# Substitutions in a nanobody designed against a DUF3783 protein

The target was a DUF3783 domain-containing protein from Butyricicoccus.

Target sequence: MQVFLFHVPLKTEKQVAQLLRPYGISVRTISREQYTVPLGVLLGLRKAGRMLPSLGLEFAEPMLLMHGLPDDMVDAVLAQLKAAKISIDLKAITTPTNLEWNAMQMYAELRREREKFFANRK

Starting nanobody (VHH), numbered sequentially along the chain: QVQLVESVGGLVQPGDSLRLSCAASGPISSFRAMAWFRQVPGKEREFVSHITRSGFTFYADSVEGRFTISRDSAKRTVYLQMNTLAPEDTAAYYCAAARRPVLDPGWPGEYDSWGQGTLVTVSS

The two are predicted to dock like this:
Amino acid sequence: MQVFLFHVPLKTEKQVAQLLRPYGISVRTISREQYTVPLGVLLGLRKAGRMLPSLGLEFAEPMLLMHGLPDDMVDAVLAQLKAAKISIDLKAITTPTNLEWNAMQMYAELRREREKFFANRK
Amino acid sequence: QVQLVESVGGLVQPGDSLRLSCAASGPISSFRAMAWFRQVPGKEREFVSHITRSGFTFYADSVEGRFTISRDSAKRTVYLQMNTLAPEDTAAYYCAAARRPVLDPGWPGEYDSWGQGTLVTVSS
């Protein structure tokens, strides 16, 4: 059970790690230099192949990724973030499809989904 | 495909209580979350409350402490108990459900099943 954080201050990372430690959930911040590394490689599920160069670009907002959490652990993560008033709008759970993606692709997809929702509300 | 049907709402006075129910046409154990939303004409649909399959509950700040979400899996029903109703609670109330984990409870796009809605009017 792992949680990846992206563009999160060190203070917030420590807070999340402390909140999730009792559940056996490891917490790791992924630096922007690793944003082109496939998520499955970052998770240790496959070996690194030919790596794309880092673009060094930071996201405009934080992102949170959950891997290997059963339903009750997903709920626990969301409940702890709410109770601690930690606001991270972009959140995802790993799937076989998105494990092939890197963080840049995940971020773009989550932003696209949110923008599509607001556009449809006009 | 599971259908959701809200109970009849009503016209009530400020300070009154009202309980809404939402009956599912199939087992609710397949849903990762069930929720209530509300909509005032001319405004966007607003999140009210959410209950996960594990039993965690979430509430909008505007209703926390006054409203309670619950479910009864044997009756295939989710409930919204609304206490201390005020005119600003006047809206169409919608039941919703998701088969996927809901990571943003306030986002209507997270939910893939919706009821037809029921009107609750709190007189001013």
């Amino acid at each position: 059970m792992q949680v990846f954080l992206f563009h999160v201050p060190l203070k917030t990372e420590k807070q999340v790690a402390q909140l999730l430690r009792p559940y056996g959930i490891s917490v790791r911040t992924i630096s922007r230099e690793q944003y082109t590394v496939p998520l499955g490689v970052l998770l240790g599920l496959r070996k690194a192949g030919r790596m794309l160069p880092s673009l060094g670009l930071e996201f405009a907002e934080p992102m949170l990724l959950m891997h290997g959490l059963p339903d009750d652990m997903v709920d626990a993560v969301l409940a702890q973030l709410k109770a601690a008033k930690i606001s991270i709008d972009l959140k995802a759970i790993t799937t076989p499809t998105n494990l092939e993606w890197n963080a840049m692709q995940m971020y773009a997809e989550l932003r696209r989904e949110r923008e599509k929702f607001f556009a449809n509300r006009k | 495909q599971v259908q959701l049907v809200e109970s009849v709402g009503g016209l009530v006075q400020p300070g009154d209580s009202l309980r809404l129910s939402c009956a599912a046409s199939g087992p609710i154990s397949s849903f990762r979350a069930m929720a209530w939303f509300r909509q005032v004409p001319g405004k966007e649909r607003e999140f009210v409350s959410h209950i996960t399959r594990s039993g965690f509950t979430f509430y909008a700040d505007s209703v926390e402490g006054r409203f309670t979400i619950s479910r009864d899996s044997a009756k295939r029903t989710v409930y919204l108990q609304m206490n201390t109703l005020a005119p600003e609670d006047t809206a169409a109330y919608y039941c919703a459900a998701a088969r996927r984990p809901v990571l943003d409870p306030g986002w209507p796009g997270e939910y893939d099943s919706w009821g037809q809605g029921t009107l609750v009017t709190v007189s001013s």

Nothing was assayed; all structures and effects on binding were computed.

(1) F56Y/D104N/P105E altered the binder's CDR2 and CDR3. Phe56 had rested on target helix residues Asp75, Ala76 and Ala79, while Asp104 and Pro105 lacked stable contacts. The combination was predicted to benefit binding and was carried forward. Tyr56 kept the same partners, Asn104 hydrogen-bonded to target Lys91 and the Asp89 backbone, and Glu105 formed a salt bridge with target Lys82. These added polar contacts plausibly explained the gain, although no substitution was isolated.

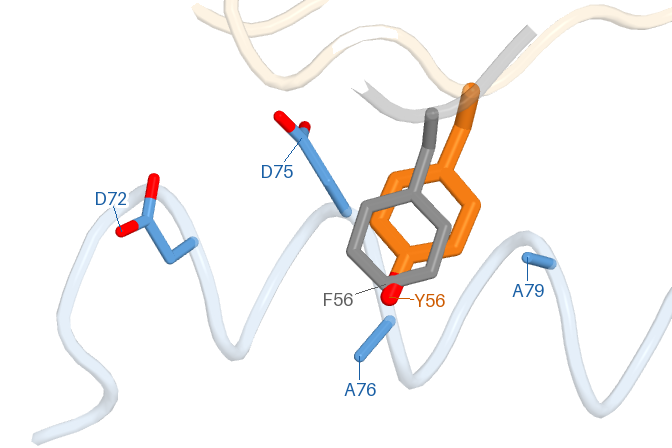
F56Y with the old side chain gray, the new one orange, and target Asp72, Asp75, Ala76 and Ala79 blue. These views use one predicted model apiece and draw its polar contacts as dashes; the text counts only contacts that most of the models share.

(2) Y56N/Y59N/G109L replaced the helix-covering Tyr56, along with Tyr59 and Gly109, which grazed target Lys82 and Phe117, respectively. Predicted binding was greatly weakened relative to the best design so far. No reliable complex emerged; the small, polar Asn56 may have covered the target's alanines poorly.

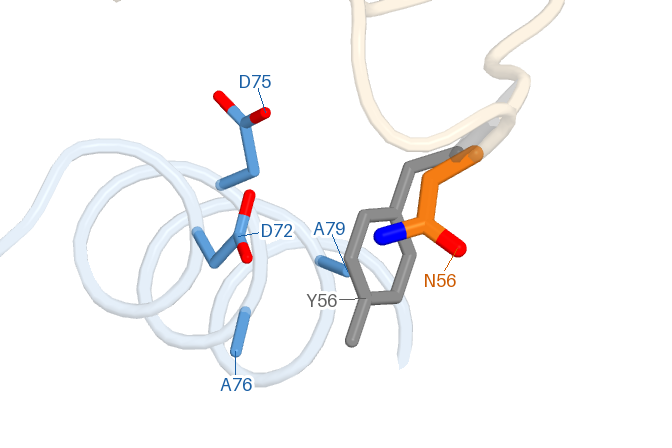
Y56N overlaid on the earlier pose, with target Asp75, Ala76 and Ala79.

(3) In S54W/E105Q/W107I, Ser54 had hydrogen-bonded to target Asp75, Glu105 had paired with Lys82, and Trp107 had contacted Asp89, Arg114 and Phe117. The variant was expected to be a much weaker binder. Trp54 lay against target Asp72 and Asp75 without the hydrogen bond, neutral Gln105 lost the salt bridge, and Ile107 retained only Phe117. Any of these losses could have contributed.

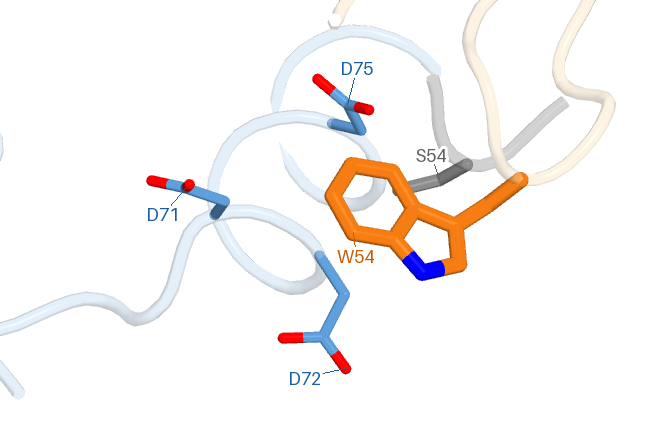
S54W with target Asp71, Asp72 and Asp75.

(4) S54G/G109R/D112E changed Ser54, bonded to target Asp75; Gly109, at the edge of target Phe117; and Asp112, which had no lasting partner. Modelled affinity decreased. Arg109 reached Phe117 and binder Arg32 gained salt bridges, but Gly54 and Thr52 made no hydrogen bond to Asp75, and Arg53 released target Asp71. Disruption of this CDR2 network probably outweighed the gains.

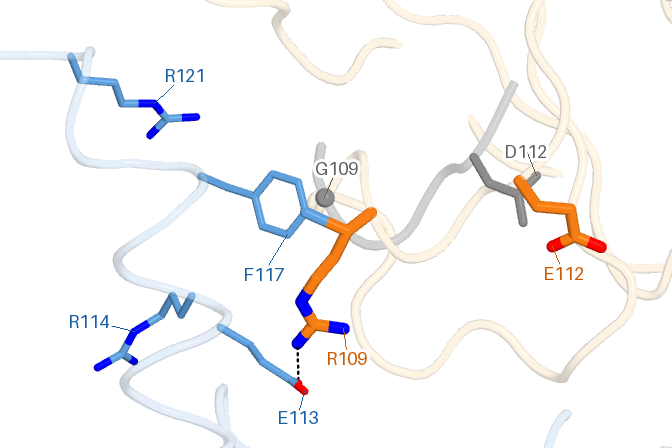
G109R/D112E with target Glu113, Arg114, Phe117 and Arg121.

(5) S54H/Y56M/Y111G replaced Ser54 and Tyr56, both on target Asp75, and Tyr111, which made no stable target contact. The effect on predicted binding was strongly detrimental. The complex could not be modelled with confidence, leaving crowding by His54, loss of the ring at 56 and a looser CDR3 as possible causes.

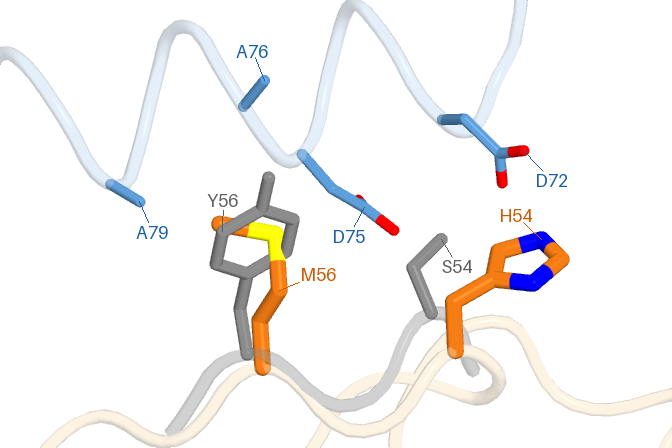
Y56M/S54H overlaid on the earlier pose, with target Asp72, Asp75, Ala76 and Ala79.

(6) T52S/Y56F/N104L altered Thr52, hydrogen-bonded to target Asp75; Tyr56, on the same helix; and Asn104, bonded to target Asp89 and Lys91. Computed binding was sharply weakened. Ser52 kept its hydrogen bond but packed less, Phe56 lost target Ala76, and Leu104 only brushed Asp89. Leucine's side chain cannot hydrogen-bond, which likely contributed.

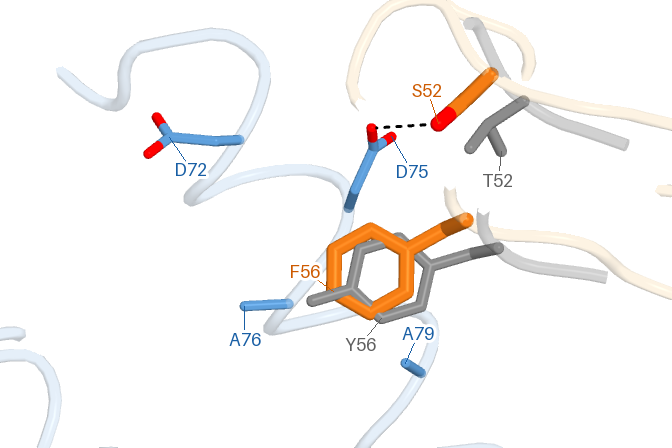
Y56F/T52S with target Asp72, Asp75, Ala76 and Ala79.

(7) Y59V shortened a CDR2 residue that lightly touched target Lys82. The variant was predicted to be a stronger binder and became the best design so far. Val59 had no persistent contact, binder Arg32 gained a salt bridge with target Asp75, and binder Phe58 left target Leu78. These indirect changes did not clearly explain the improvement.

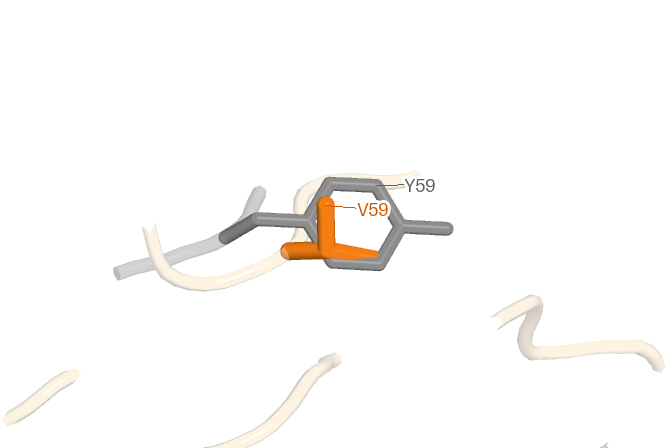
Y59V, with no target residue near enough to be drawn.

(8) Y56R/L103W/P108M replaced Tyr56 on the target helix, Pro108 on target Phe117, and Leu103, which lay against target strand residues Met66, Lys91, Ala92 and Ile93. Predicted affinity fell steeply. No dependable pose was obtained; tryptophan may have been too large for the strand site, or arginine ill-suited to the alanine patch.

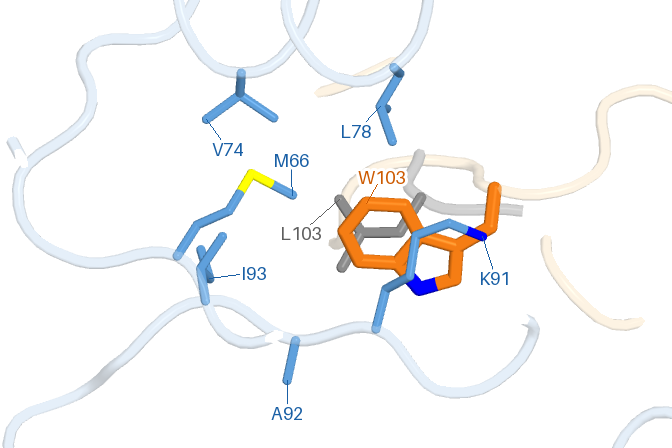
L103W with target Met66, Leu78, Lys91, Ala92 and Ile93.

(9) G109E added an acidic side chain where the binder's glycine skimmed target Phe117. The substitution was predicted to be detrimental. Glu109 leaned on Phe117 and binder Leu103 gained target Leu78, so the contacts offered no clear explanation, although the new carboxylate had no charged partner in this pose.

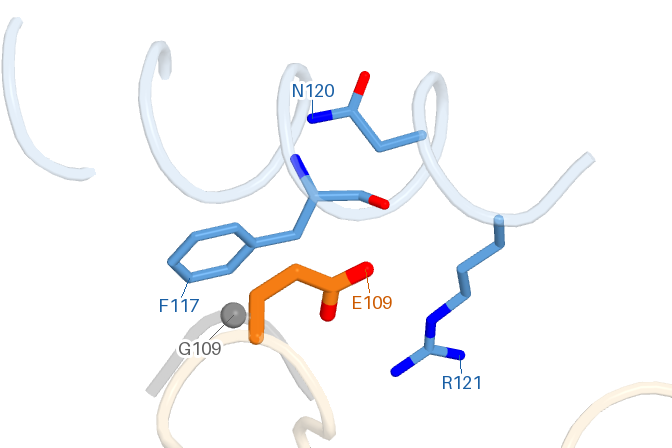
G109E with target Phe117, Asn120 and Arg121.

(10) Y56R/V102P/E105A changed the helix-covering Tyr56, Val102 at the fringe of target Leu78, and Glu105, paired with target Lys82. Modelled binding was severely weakened, and the binder's placement was uncertain. Alanine could not form the salt bridge, and proline may have distorted CDR3.

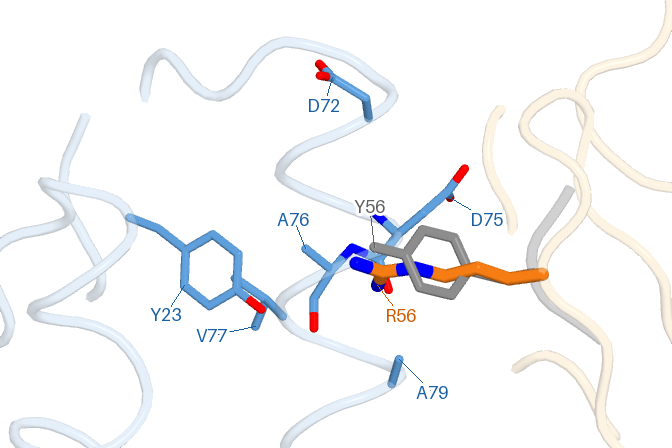
Y56R overlaid on the earlier pose, with target Asp72, Asp75, Ala76 and Ala79.

(11) L103Y enlarged the residue that sat on the target strands and hydrogen-bonded through its backbone to Lys91. The variant was expected to bind about as well as the best design so far and was not kept. Tyr103 preserved that bond, reached target Leu78 and hydrogen-bonded to the Ile93 backbone, but both it and binder Pro101 lost packing against Ile93. Gains and losses apparently balanced.

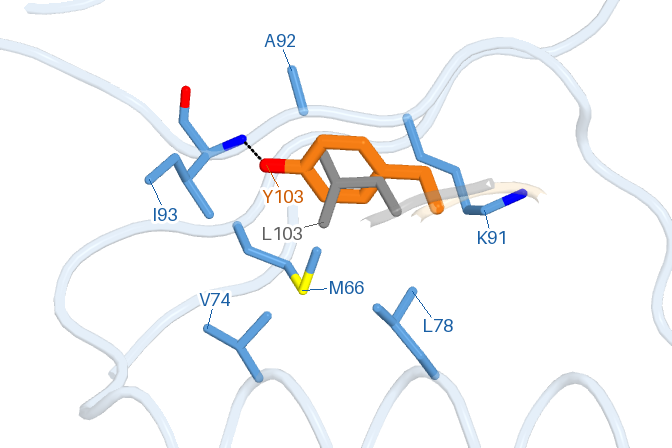
L103Y with target Met66, Leu78, Lys91, Ala92 and Ile93.

(12) In R53I/Y56F/G109D, Arg53 had formed a salt bridge with target Asp71, Tyr56 had covered the helix, and Gly109 had grazed Phe117. Computed affinity dropped substantially. Ile53 lost the bridge, Phe56 retained only target Ala79, and Asp109 added little. A hydrophobic residue at 53 was probably a poor match for this acidic surface.

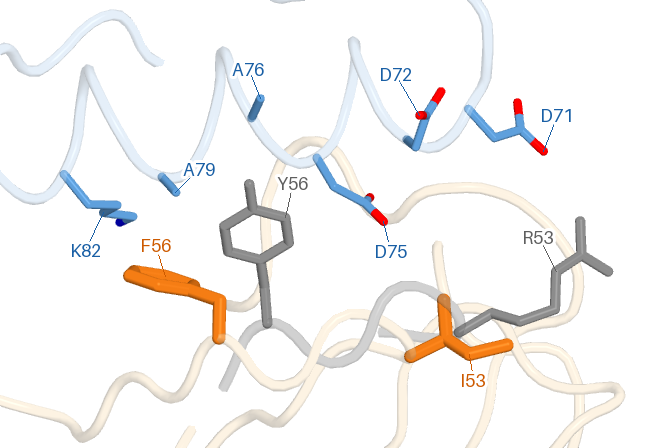
Y56F/R53I with target Asp71, Asp72, Asp75, Ala76 and Ala79.

(13) V59Y/G109E/E110Y replaced Val59, which lacked a stable partner, and Gly109 and Glu110, both marginally touching target Phe117. The combination was predicted to be highly beneficial and was carried forward. The pose shifted: Glu109 lay against target Phe117 and formed a salt bridge with Arg121, binder Arg100 paired with target Glu113, and Tyr59 made a backbone hydrogen bond to target Lys82. Tyr110 had no lasting contact. Because G109E alone had been unfavorable, and valine had previously outperformed tyrosine at 59, the gain probably depended on the combination and its altered pose.

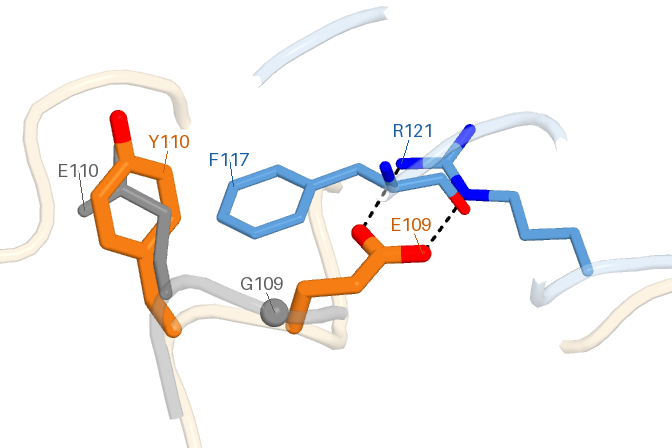
G109E/E110Y with target Phe117 and Arg121.

(14) N104L/E105A/E109D changed Asn104, bonded to target Asp89 and Lys91, and the glutamates paired with target Lys82 and Arg121. Predicted binding was markedly weakened, with no trustworthy pose. Leucine and alanine removed polar groups, and the shorter aspartate may not have reached Arg121.

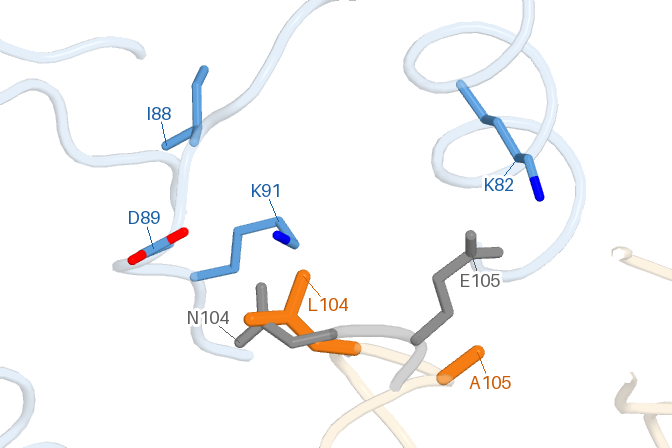
N104L/E105A overlaid on the earlier pose, with target Lys82, Ile88, Asp89 and Lys91.

(15) S54H/P108Q/E109Y replaced Ser54, on target Asp72 and Asp75; Pro108, just touching target Arg121; and Glu109, paired with that arginine. The variant was expected to be a far weaker binder. Its binding mode was unresolved, but tyrosine removed the charge facing Arg121, and histidine may have crowded the aspartates.

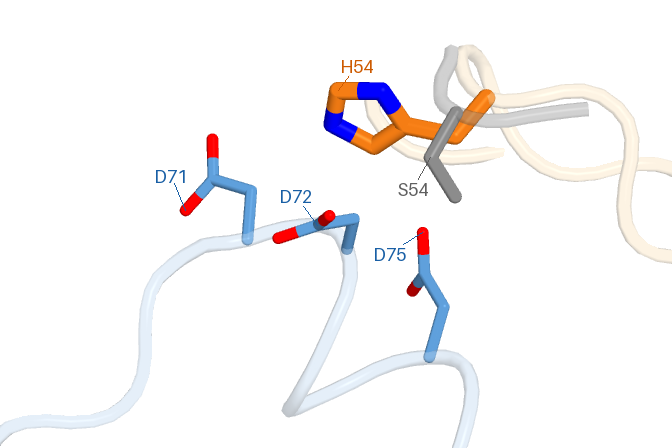
S54H with target Asp71, Asp72 and Asp75.

(16) R32H altered a CDR1 arginine that formed salt bridges with target Asp71 and Asp75. Modelled affinity roughly matched that of the best design so far, which was retained. His32 only brushed Asp71, while binder Ser54 gained contact with it. The lost bridges therefore seemed dispensable, perhaps because CDR2 already engaged both aspartates.

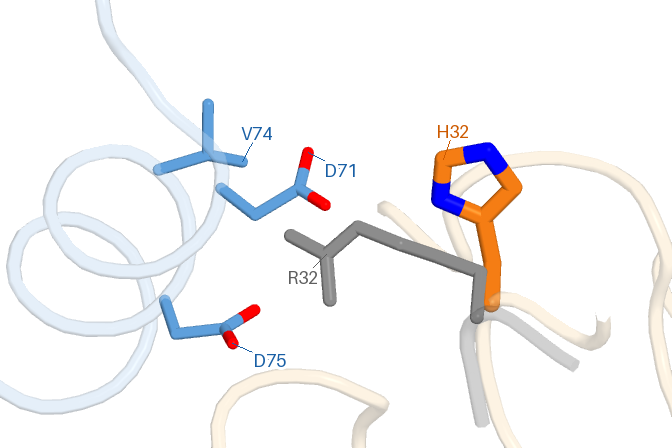
R32H with target Asp71, Val74 and Asp75.

(17) W107F reduced a CDR3 ring that spanned target Asp89, Arg114, Phe117 and Phe118. The substitution was predicted to be detrimental. Phe107 kept Arg114 and Phe117 but lost the other two, suggesting that the larger indole was needed to reach across from helix to loop.

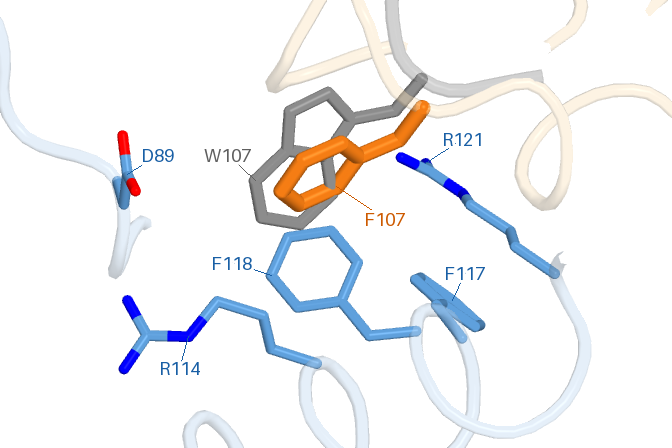
W107F with target Asp89, Arg114, Phe117, Phe118 and Arg121.

The best design overall was variant 13, carrying F56Y/D104N/P105E/G109E/E110Y, with Tyr59 restored. Its interface was modelled with confidence, and it was predicted to bind far better than the starting nanobody.

Final sequence: QVQLVESVGGLVQPGDSLRLSCAASGPISSFRAMAWFRQVPGKEREFVSHITRSGYTFYADSVEGRFTISRDSAKRTVYLQMNTLAPEDTAAYYCAAARRPVLNEGWPEYYDSWGQGTLVTVSS

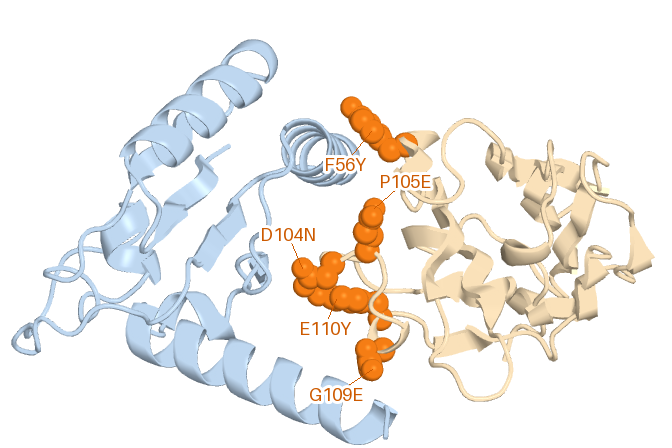
The final complex, with the target pale blue, the binder pale orange, and side chains differing from the start as orange spheres.

On the target helix running from Asp71 to Lys82, the predictions favored a positive charge at binder position 53, small hydroxyl side chains at 52 and 54, and aromatic rings at 56 and 58 over Ala76, Leu78 and Ala79. In CDR3, they favored leucine or tyrosine at 103 against the target strands, asparagine at 104 for Asp89 and Lys91, glutamate at 105 for Lys82, and tryptophan at 107 against Arg114, Phe117 and Phe118. Glutamate at 109 was favored only together with Tyr59 and Tyr110, in a pose where it reached target Arg121.

The predictions argued against a smaller ring at 107. They also disfavored bulky residues at 54, non-aromatic residues at 56, and removal of the polar groups at 53, 104 and 105, although that evidence came only from combined substitutions.